The target is ferrous iron transport protein A from Oscillospiraceae.

Target sequence: MITTADRLAPGESGYIEKLLVSGARRSRLLDLGLTPGALLTAGVSSPFGDPVTVTVRGCTVGLRRSQAKSIRLAVRK

Starting minibinder sequence: SSEDLAAAAGELMDVEFDGKSYRVPAAVFRRAYREIRRGGALSEREAIKEAITYAALKKHLPDKKIIFYDPVLFLILDAQ

The two are predicted to dock like this:
Amino acid sequence: MITTADRLAPGESGYIEKLLVSGARRSRLLDLGLTPGALLTAGVSSPFGDPVTVTVRGCTVGLRRSQAKSIRLAVRK
Amino acid sequence: SSEDLAAAAGELMDVEFDGKSYRVPAAVFRRAYREIRRGGALSEREAIKEAITYAALKKHLPDKKIIFYDPVLFLILDAQ
């Protein structure tokens, strides 16, 4: 199943299939460890619903939902 | 119980925002608010909202460093 990081429920995981942005936005995601092939696990969110957290390679990253939408995942059940 | 042990992390406080009350760790909220206001980019209202967010996340993730994609808003709180 293909989805984006903003659509995972807390505790769900997927492998990063593709980053849907380019240039500086893409480089920033890569610098944070959000690379194709990495396992991403959704964490808790702000009580306001934005930002969300994700964990990749043991690092927890806070993202706006708009940024999480740019991370396409392959999810297995 | 493991929930009772996690609650031993410190004093909680209630913070009002937009007519709702958010119960967050007091020391974490106050430090976050001070650091966000020191940065100068956010109004008092915006700084309260972001400090609630940070304190709520740290309540659930007390031992984790959280690195934010948008460093202007959260850089000071989780700087390496």

All structures and binding outcomes here are computed predictions, with no measured affinities behind them.

## Trial 1: L57F

Leu57, in the binder's third helix, lay against the target's Val44, Ser45 and Thr53. L57F yielded a binder predicted to grip the target about as firmly as the starting design, which remained the parent sequence. The larger ring also reached target Ser46, Pro51 and Val52, but binder Leu61 lost touch with target Val44, perhaps cancelling the gain.

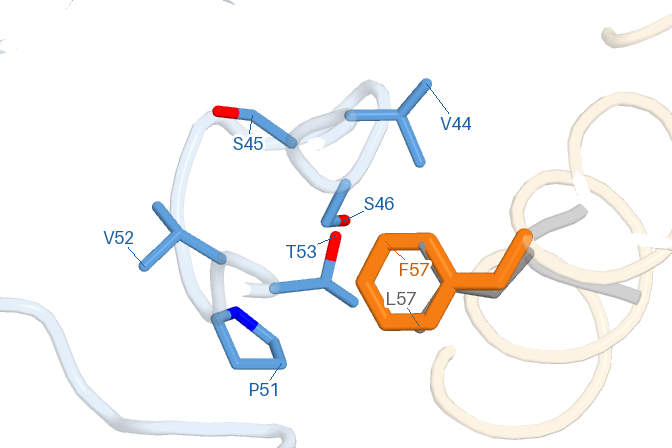
L57F beside target Val44, Ser46, Pro51 and Thr53, with the old side chain gray, the new one orange and target residues blue. Throughout, dashed lines are the polar contacts of just the one model drawn; the text follows the consensus of the predictions, so the two can differ.

## Trial 2: T53V and L57F

This trial paired L57F with T53V. Binder Thr53, a helical turn from Leu57, had hydrogen-bonded to target Ser46 and rested against it and Pro51. Put simply, the pair made the modelled binder stick less tightly, and it was dropped.

Val53 added contact with target Phe48 but had no hydroxyl for Ser46. Binder Phe68 and Tyr69 also lost their backbone hydrogen bonds to target Arg28, and Leu61 again left Val44. Since L57F alone had been neutral, the valine was the likely cause.

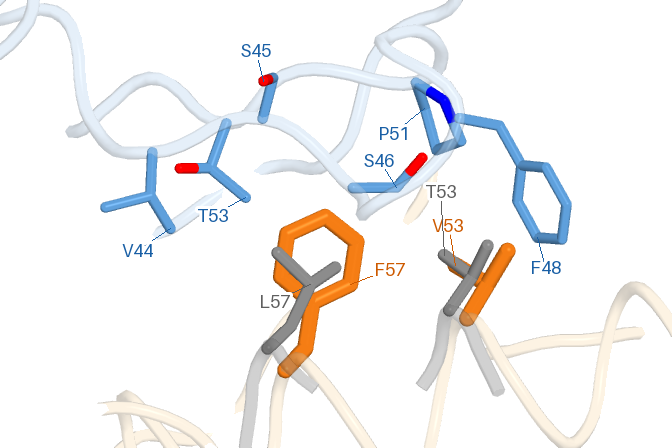
T53V and L57F among target Val44, Ser46, Phe48 and Pro51.

## Trial 3: A9Q and L57F

Here L57F was combined with A9Q in the binder's first helix, where Ala9 had no lasting contact with the target. Together they made predicted binding stronger, and both entered the parent sequence.

Phe57 covered the same broad patch as in the first trial, and this time binder Leu61 stayed on target Val44. Gln9 formed no stable contact, so although adding it tipped the result, its effect was presumably indirect. It was never tested without Phe57.

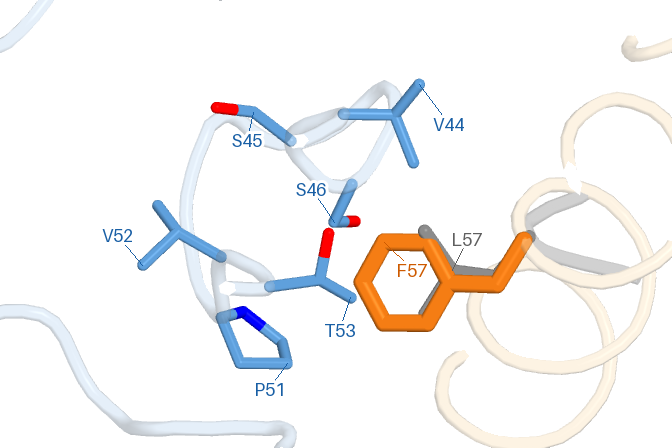
L57F against target Val44, Ser45, Ser46, Pro51, Val52 and Thr53.

## Trial 4: Y69H and F74W

Tyr69, in a binder loop, nestled among target Arg28, Leu29, Leu32, Leu63 and Gln67, its backbone hydrogen-bonded to that of Gly62. Phe74, in the binder's fourth helix, only grazed Arg28. The variant carrying Y69H and F74W was predicted to be a weaker binder than the parent sequence and was set aside.

The binder shifted on the target. His69 made only a hydrogen bond to Arg28, while Trp74 settled on Pro51 and Gly62 and took over the backbone bond to the latter. Binder Ile76 replaced Ile67 as the backbone partner of target Thr60. The new arrangement apparently did not repay the vacated leucine pocket, though neither change could be blamed alone.

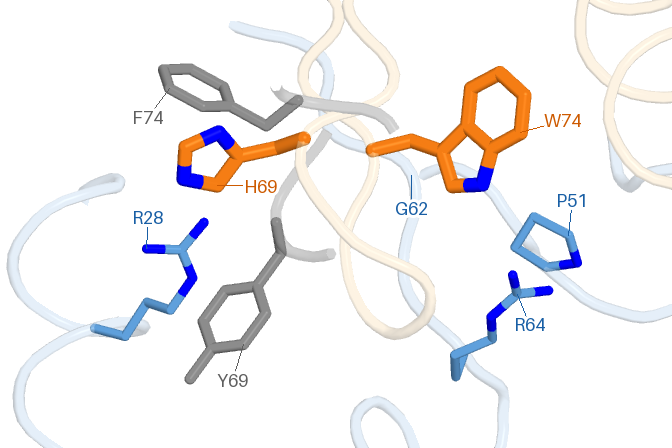
Y69H and F74W near target Arg28, Pro51 and Gly62, with the old binder laid onto the new pose.

## Trial 5: Y69F

Y69F removed just the hydroxyl from the binder ring seated in that pocket. It yielded a binder expected to grip about as firmly as the parent sequence, which kept its tyrosine. Phe69 preserved the packing and the bond to target Gly62, and its backbone also hydrogen-bonded to Arg28. The ring therefore seemed to matter and the hydroxyl to be dispensable.

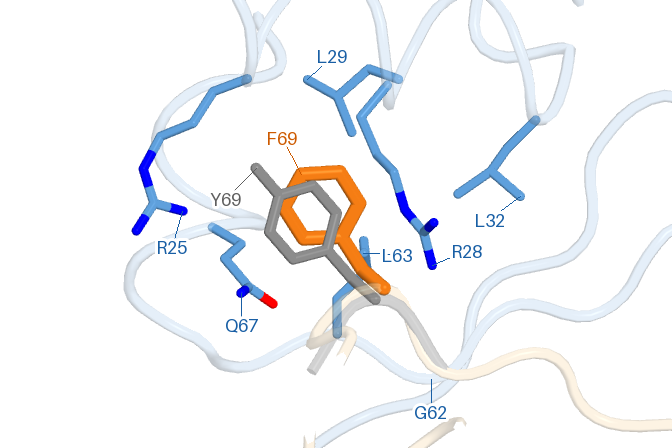
Y69F among target Arg28, Leu29, Leu32, Leu63 and Gln67.

## Trial 6: F68L

Next came F68L, at a binder loop residue that lay on target Gly62. In the prediction, this change made the binder stick far less tightly, and it was discarded. Leu68 found no lasting contact, binder Tyr69 lost target Gln67, and Phe57 lost target Val52. Glycine leaves the backbone exposed, and a flat ring probably covered that surface better than branched leucine could.

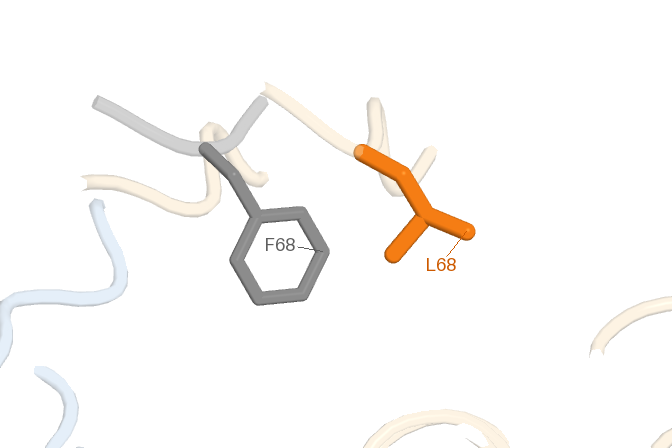
F68L, with the old binder laid onto the new pose and no target residue near enough to draw.

## Trial 7: T53Y

T53Y put a large aromatic residue in place of the binder threonine that bonded to target Ser46 and touched Pro51. It made predicted binding much weaker and was not kept. No reliable bound arrangement emerged, so new contacts could not be assigned. Tyrosine was plausibly too long to place its hydroxyl as threonine had, and too bulky for this target loop.

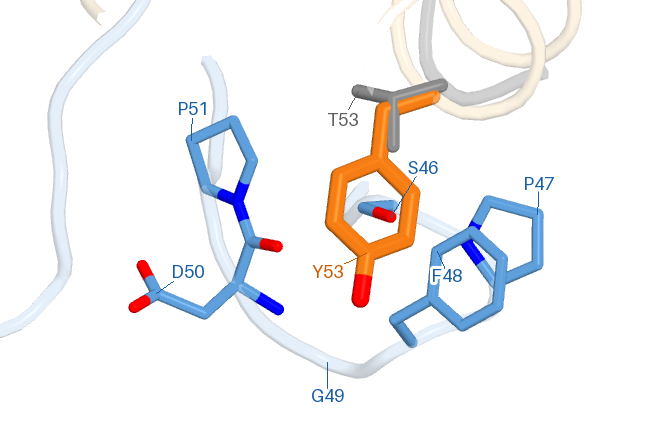
T53Y beside the target loop from Ser46 to Pro51, with the variant laid onto the earlier design's pose.

## Trial 8: K64A and Y69L

Binder Lys64, in a loop, only brushed target Thr60, whereas Tyr69 filled the leucine-lined pocket. A variant with K64A and Y69L was built from the parent sequence. It was computed to be the weaker binder and went no further.

Ala64 had no stable contact. Leu69 still touched target Leu29 and Leu63, but not Arg28, Leu32 or Gln67, and the Gly62 backbone bond was gone. Hydrophobicity without a ring may have been insufficient, although losing the lysine could also have contributed.

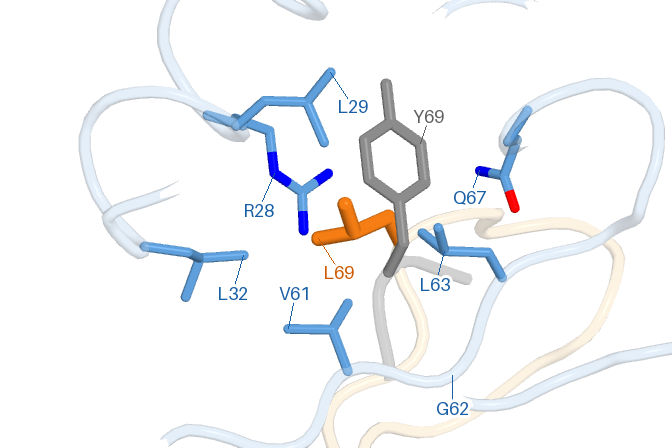
Y69L amid target Arg28, Leu29, Leu32, Gly62 and Leu63.

## Trial 9: K64M

K64M replaced the binder lysine at the edge of target Thr60 with an uncharged chain of similar length. The resulting binder was predicted to grip far less firmly, so Lys64 stayed. Met64 did not settle on the target, binder Ile66 lost Thr60, and Phe57 lost Val52. These losses hardly explained so large a drop; the lysine may have helped keep the binder's loop in shape.

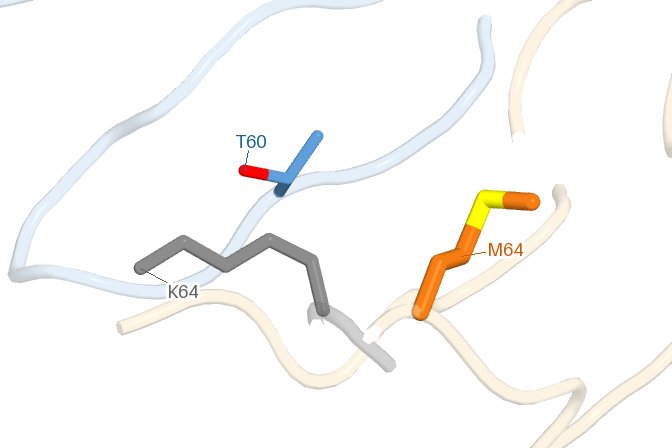
K64M near target Thr60.

## Trial 10: D70Y

In the parent sequence, the loop residue Asp70 formed a salt bridge with target Arg64. Put simply, D70Y made the modelled binder stick less tightly, and it was rejected. Tyr70 leaned on target Pro51 and Arg64, while binder Phe57 slipped off Val52. Packing against the arginine seemed a poor substitute for pairing with its charge.

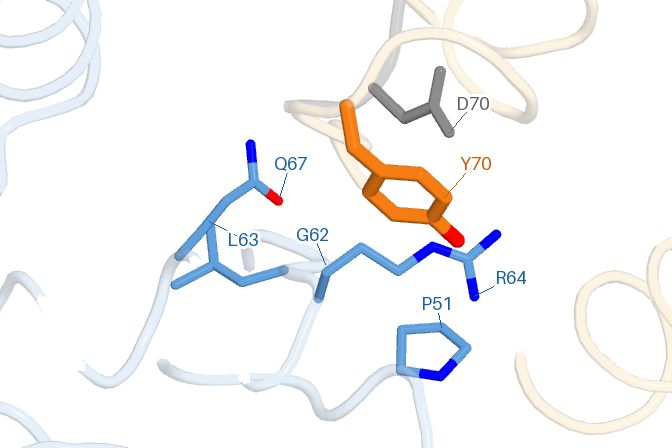
D70Y beside target Pro51, Arg64 and Gln67.

## Trial 11: H60G

His60, in the binder's third helix, rested on target Val44. H60G made predicted binding much weaker, leaving the parent sequence unchanged. Gly60 had no side chain to cover the valine and made no lasting contact. Glycine also tends to loosen helices, which could have unsettled the one carrying binder Thr53 and Phe57.

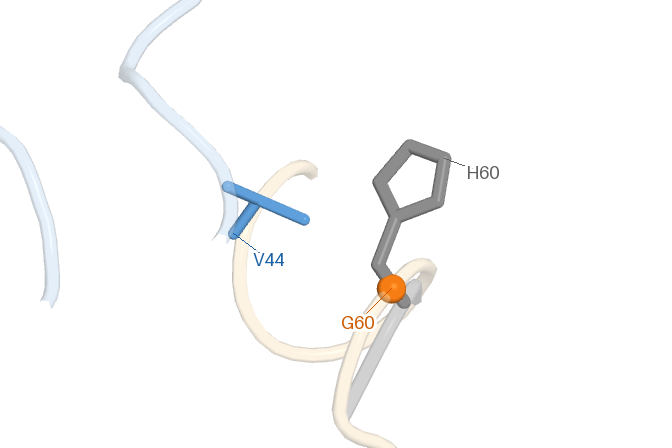
H60G next to target Val44.

## Trial 12: K49A and Y69D

Lys49, in the binder's third helix, lay against target Phe48, and Tyr69 occupied the pocket beside Arg28. The variant combining K49A and Y69D was predicted to be by far the weaker binder and was not pursued.

Ala49 still touched Phe48, and Asp69 formed a salt bridge with Arg28 but left the leucines. The binder shifted, with Phe74 taking the backbone bond to target Gly62, while its contacts from His60 to Val44 and from Ile66 to Thr60 disappeared. A carboxylate was probably ill suited to the largely hydrophobic pocket, though the two changes were not separated.

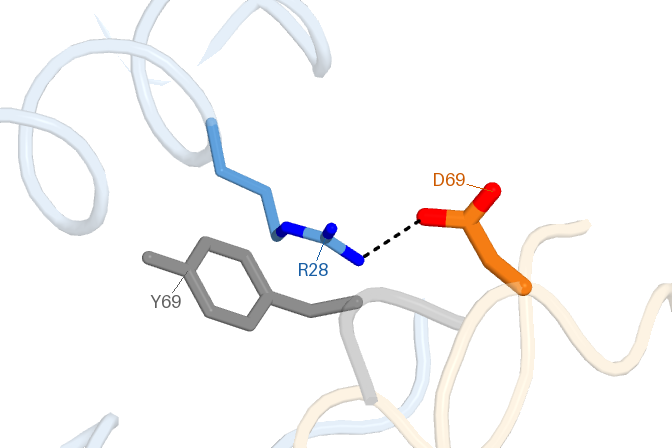
Y69D and target Arg28, with the old binder laid onto the new pose.

## Trial 13: I52M and D70E

I52M altered a binder helix residue resting on target Phe48, and D70E lengthened the acid paired with target Arg64. They yielded a binder expected to grip far less firmly, and neither was retained. The model could not place this binder reliably. Both changes preserved the general chemistry, so shape or reach may have mattered, but at which position remained unknown.

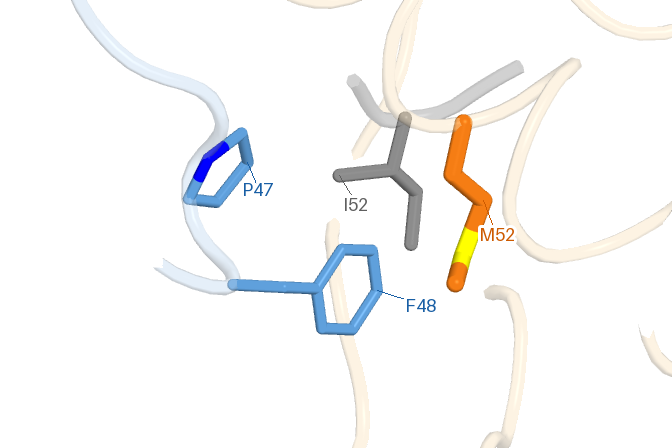
I52M beside target Pro47 and Phe48.

## Trial 14: H60Q

H60Q exchanged the binder histidine on target Val44 for glutamine. This change was predicted to make the binder stick more tightly, and it joined A9Q and L57F in the parent sequence. Gln60 touched the same valine, so the contacts did not explain the gain. Glutamine favors helices more than histidine, and much more than glycine, so it may have steadied the helix while still covering Val44.

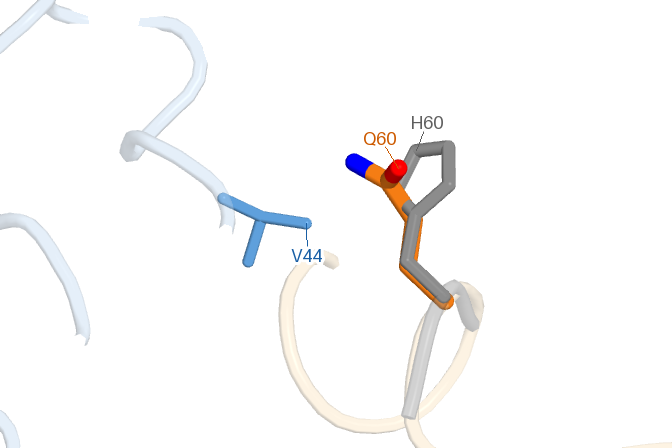
H60Q against target Val44.

## Trial 15: D70F

D70F replaced the binder's salt-bridge partner for target Arg64 with a nonpolar ring. It made computed binding much weaker, and Asp70 stayed. Phe70 only skimmed target Gln67, binder Phe68 and Tyr69 lost their backbone bonds to Arg28, and Phe57 lost Val52. As with tyrosine, removing the charge pair was the likely cost, here with little packing in return.

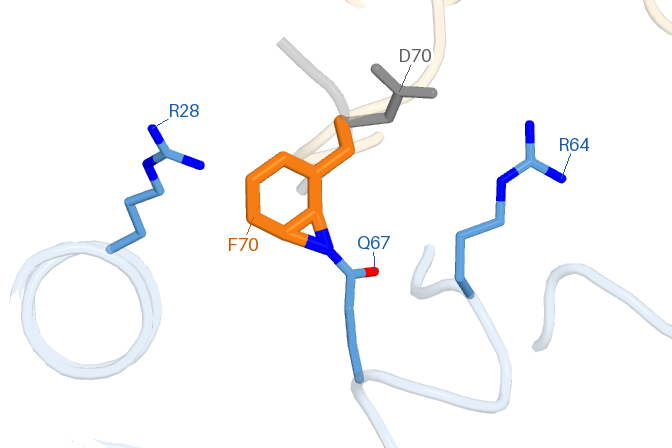
D70F near target Arg28, Arg64 and Gln67.

## Trial 16: T53V

T53V was now made on its own, at the binder threonine touching target Ser46 and Pro51. The variant was predicted to be a weaker binder than the parent sequence and was not adopted. Val53 kept that packing and added Phe48, but the Ser46 hydrogen bond was lost, as was binder Leu61's contact with Val44. Because valine nearly matches threonine in shape, the missing hydroxyl was the likeliest cause.

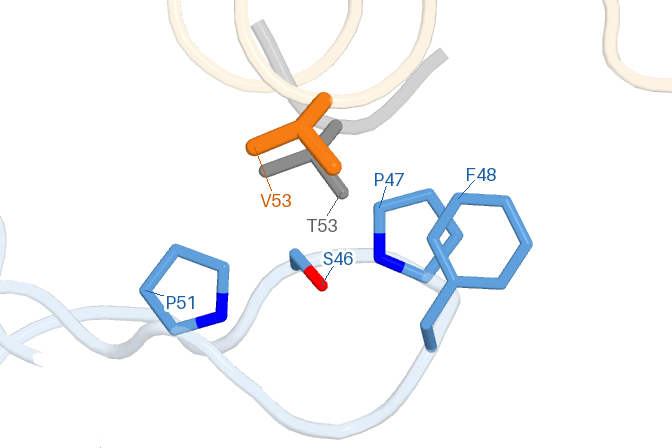
T53V beside target Ser46, Pro47, Phe48 and Pro51.

## The final design

The best design carried A9Q, L57F and H60Q. It had a confidently modelled interface and was predicted to bind far more strongly than the starting design.

Final sequence: SSEDLAAAQGELMDVEFDGKSYRVPAAVFRRAYREIRRGGALSEREAIKEAITYAAFKKQLPDKKIIFYDPVLFLILDAQ

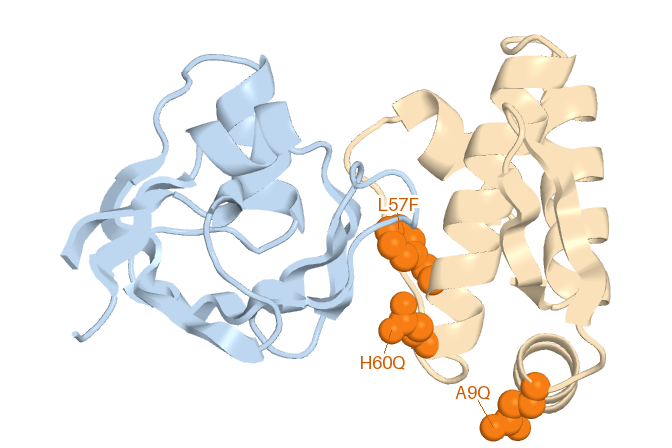
The final complex, with the target pale blue, the binder pale orange and side chains that differ from the start as orange spheres.

The predictions favored a binder that held two neighboring surfaces. On the first, binder Phe17, Tyr22, Lys49, Ile52 and Ala56 surrounded target Pro47 and Phe48, while Phe57, Gln60 and Leu61 covered Val44. Position 53 preferred a small hydroxyl side chain for target Ser46, and position 60 preferred glutamine. Phenylalanine at 57 helped only in company with Gln9, away from the interface.

On the second, binder Ile67 and Tyr69 paired their backbones with the target strand at Thr60 and Gly62. The predictions favored phenylalanine at 68, tyrosine or phenylalanine at 69 for the leucine pocket, and aspartate at 70, which joined binder Glu50 in pairing with target Arg64. They argued against valine or tyrosine at 53, glycine at 60, methionine for Lys64, leucine at 68 and aromatic rings at 70, and against giving up a hydrogen bond or salt bridge merely to add packing.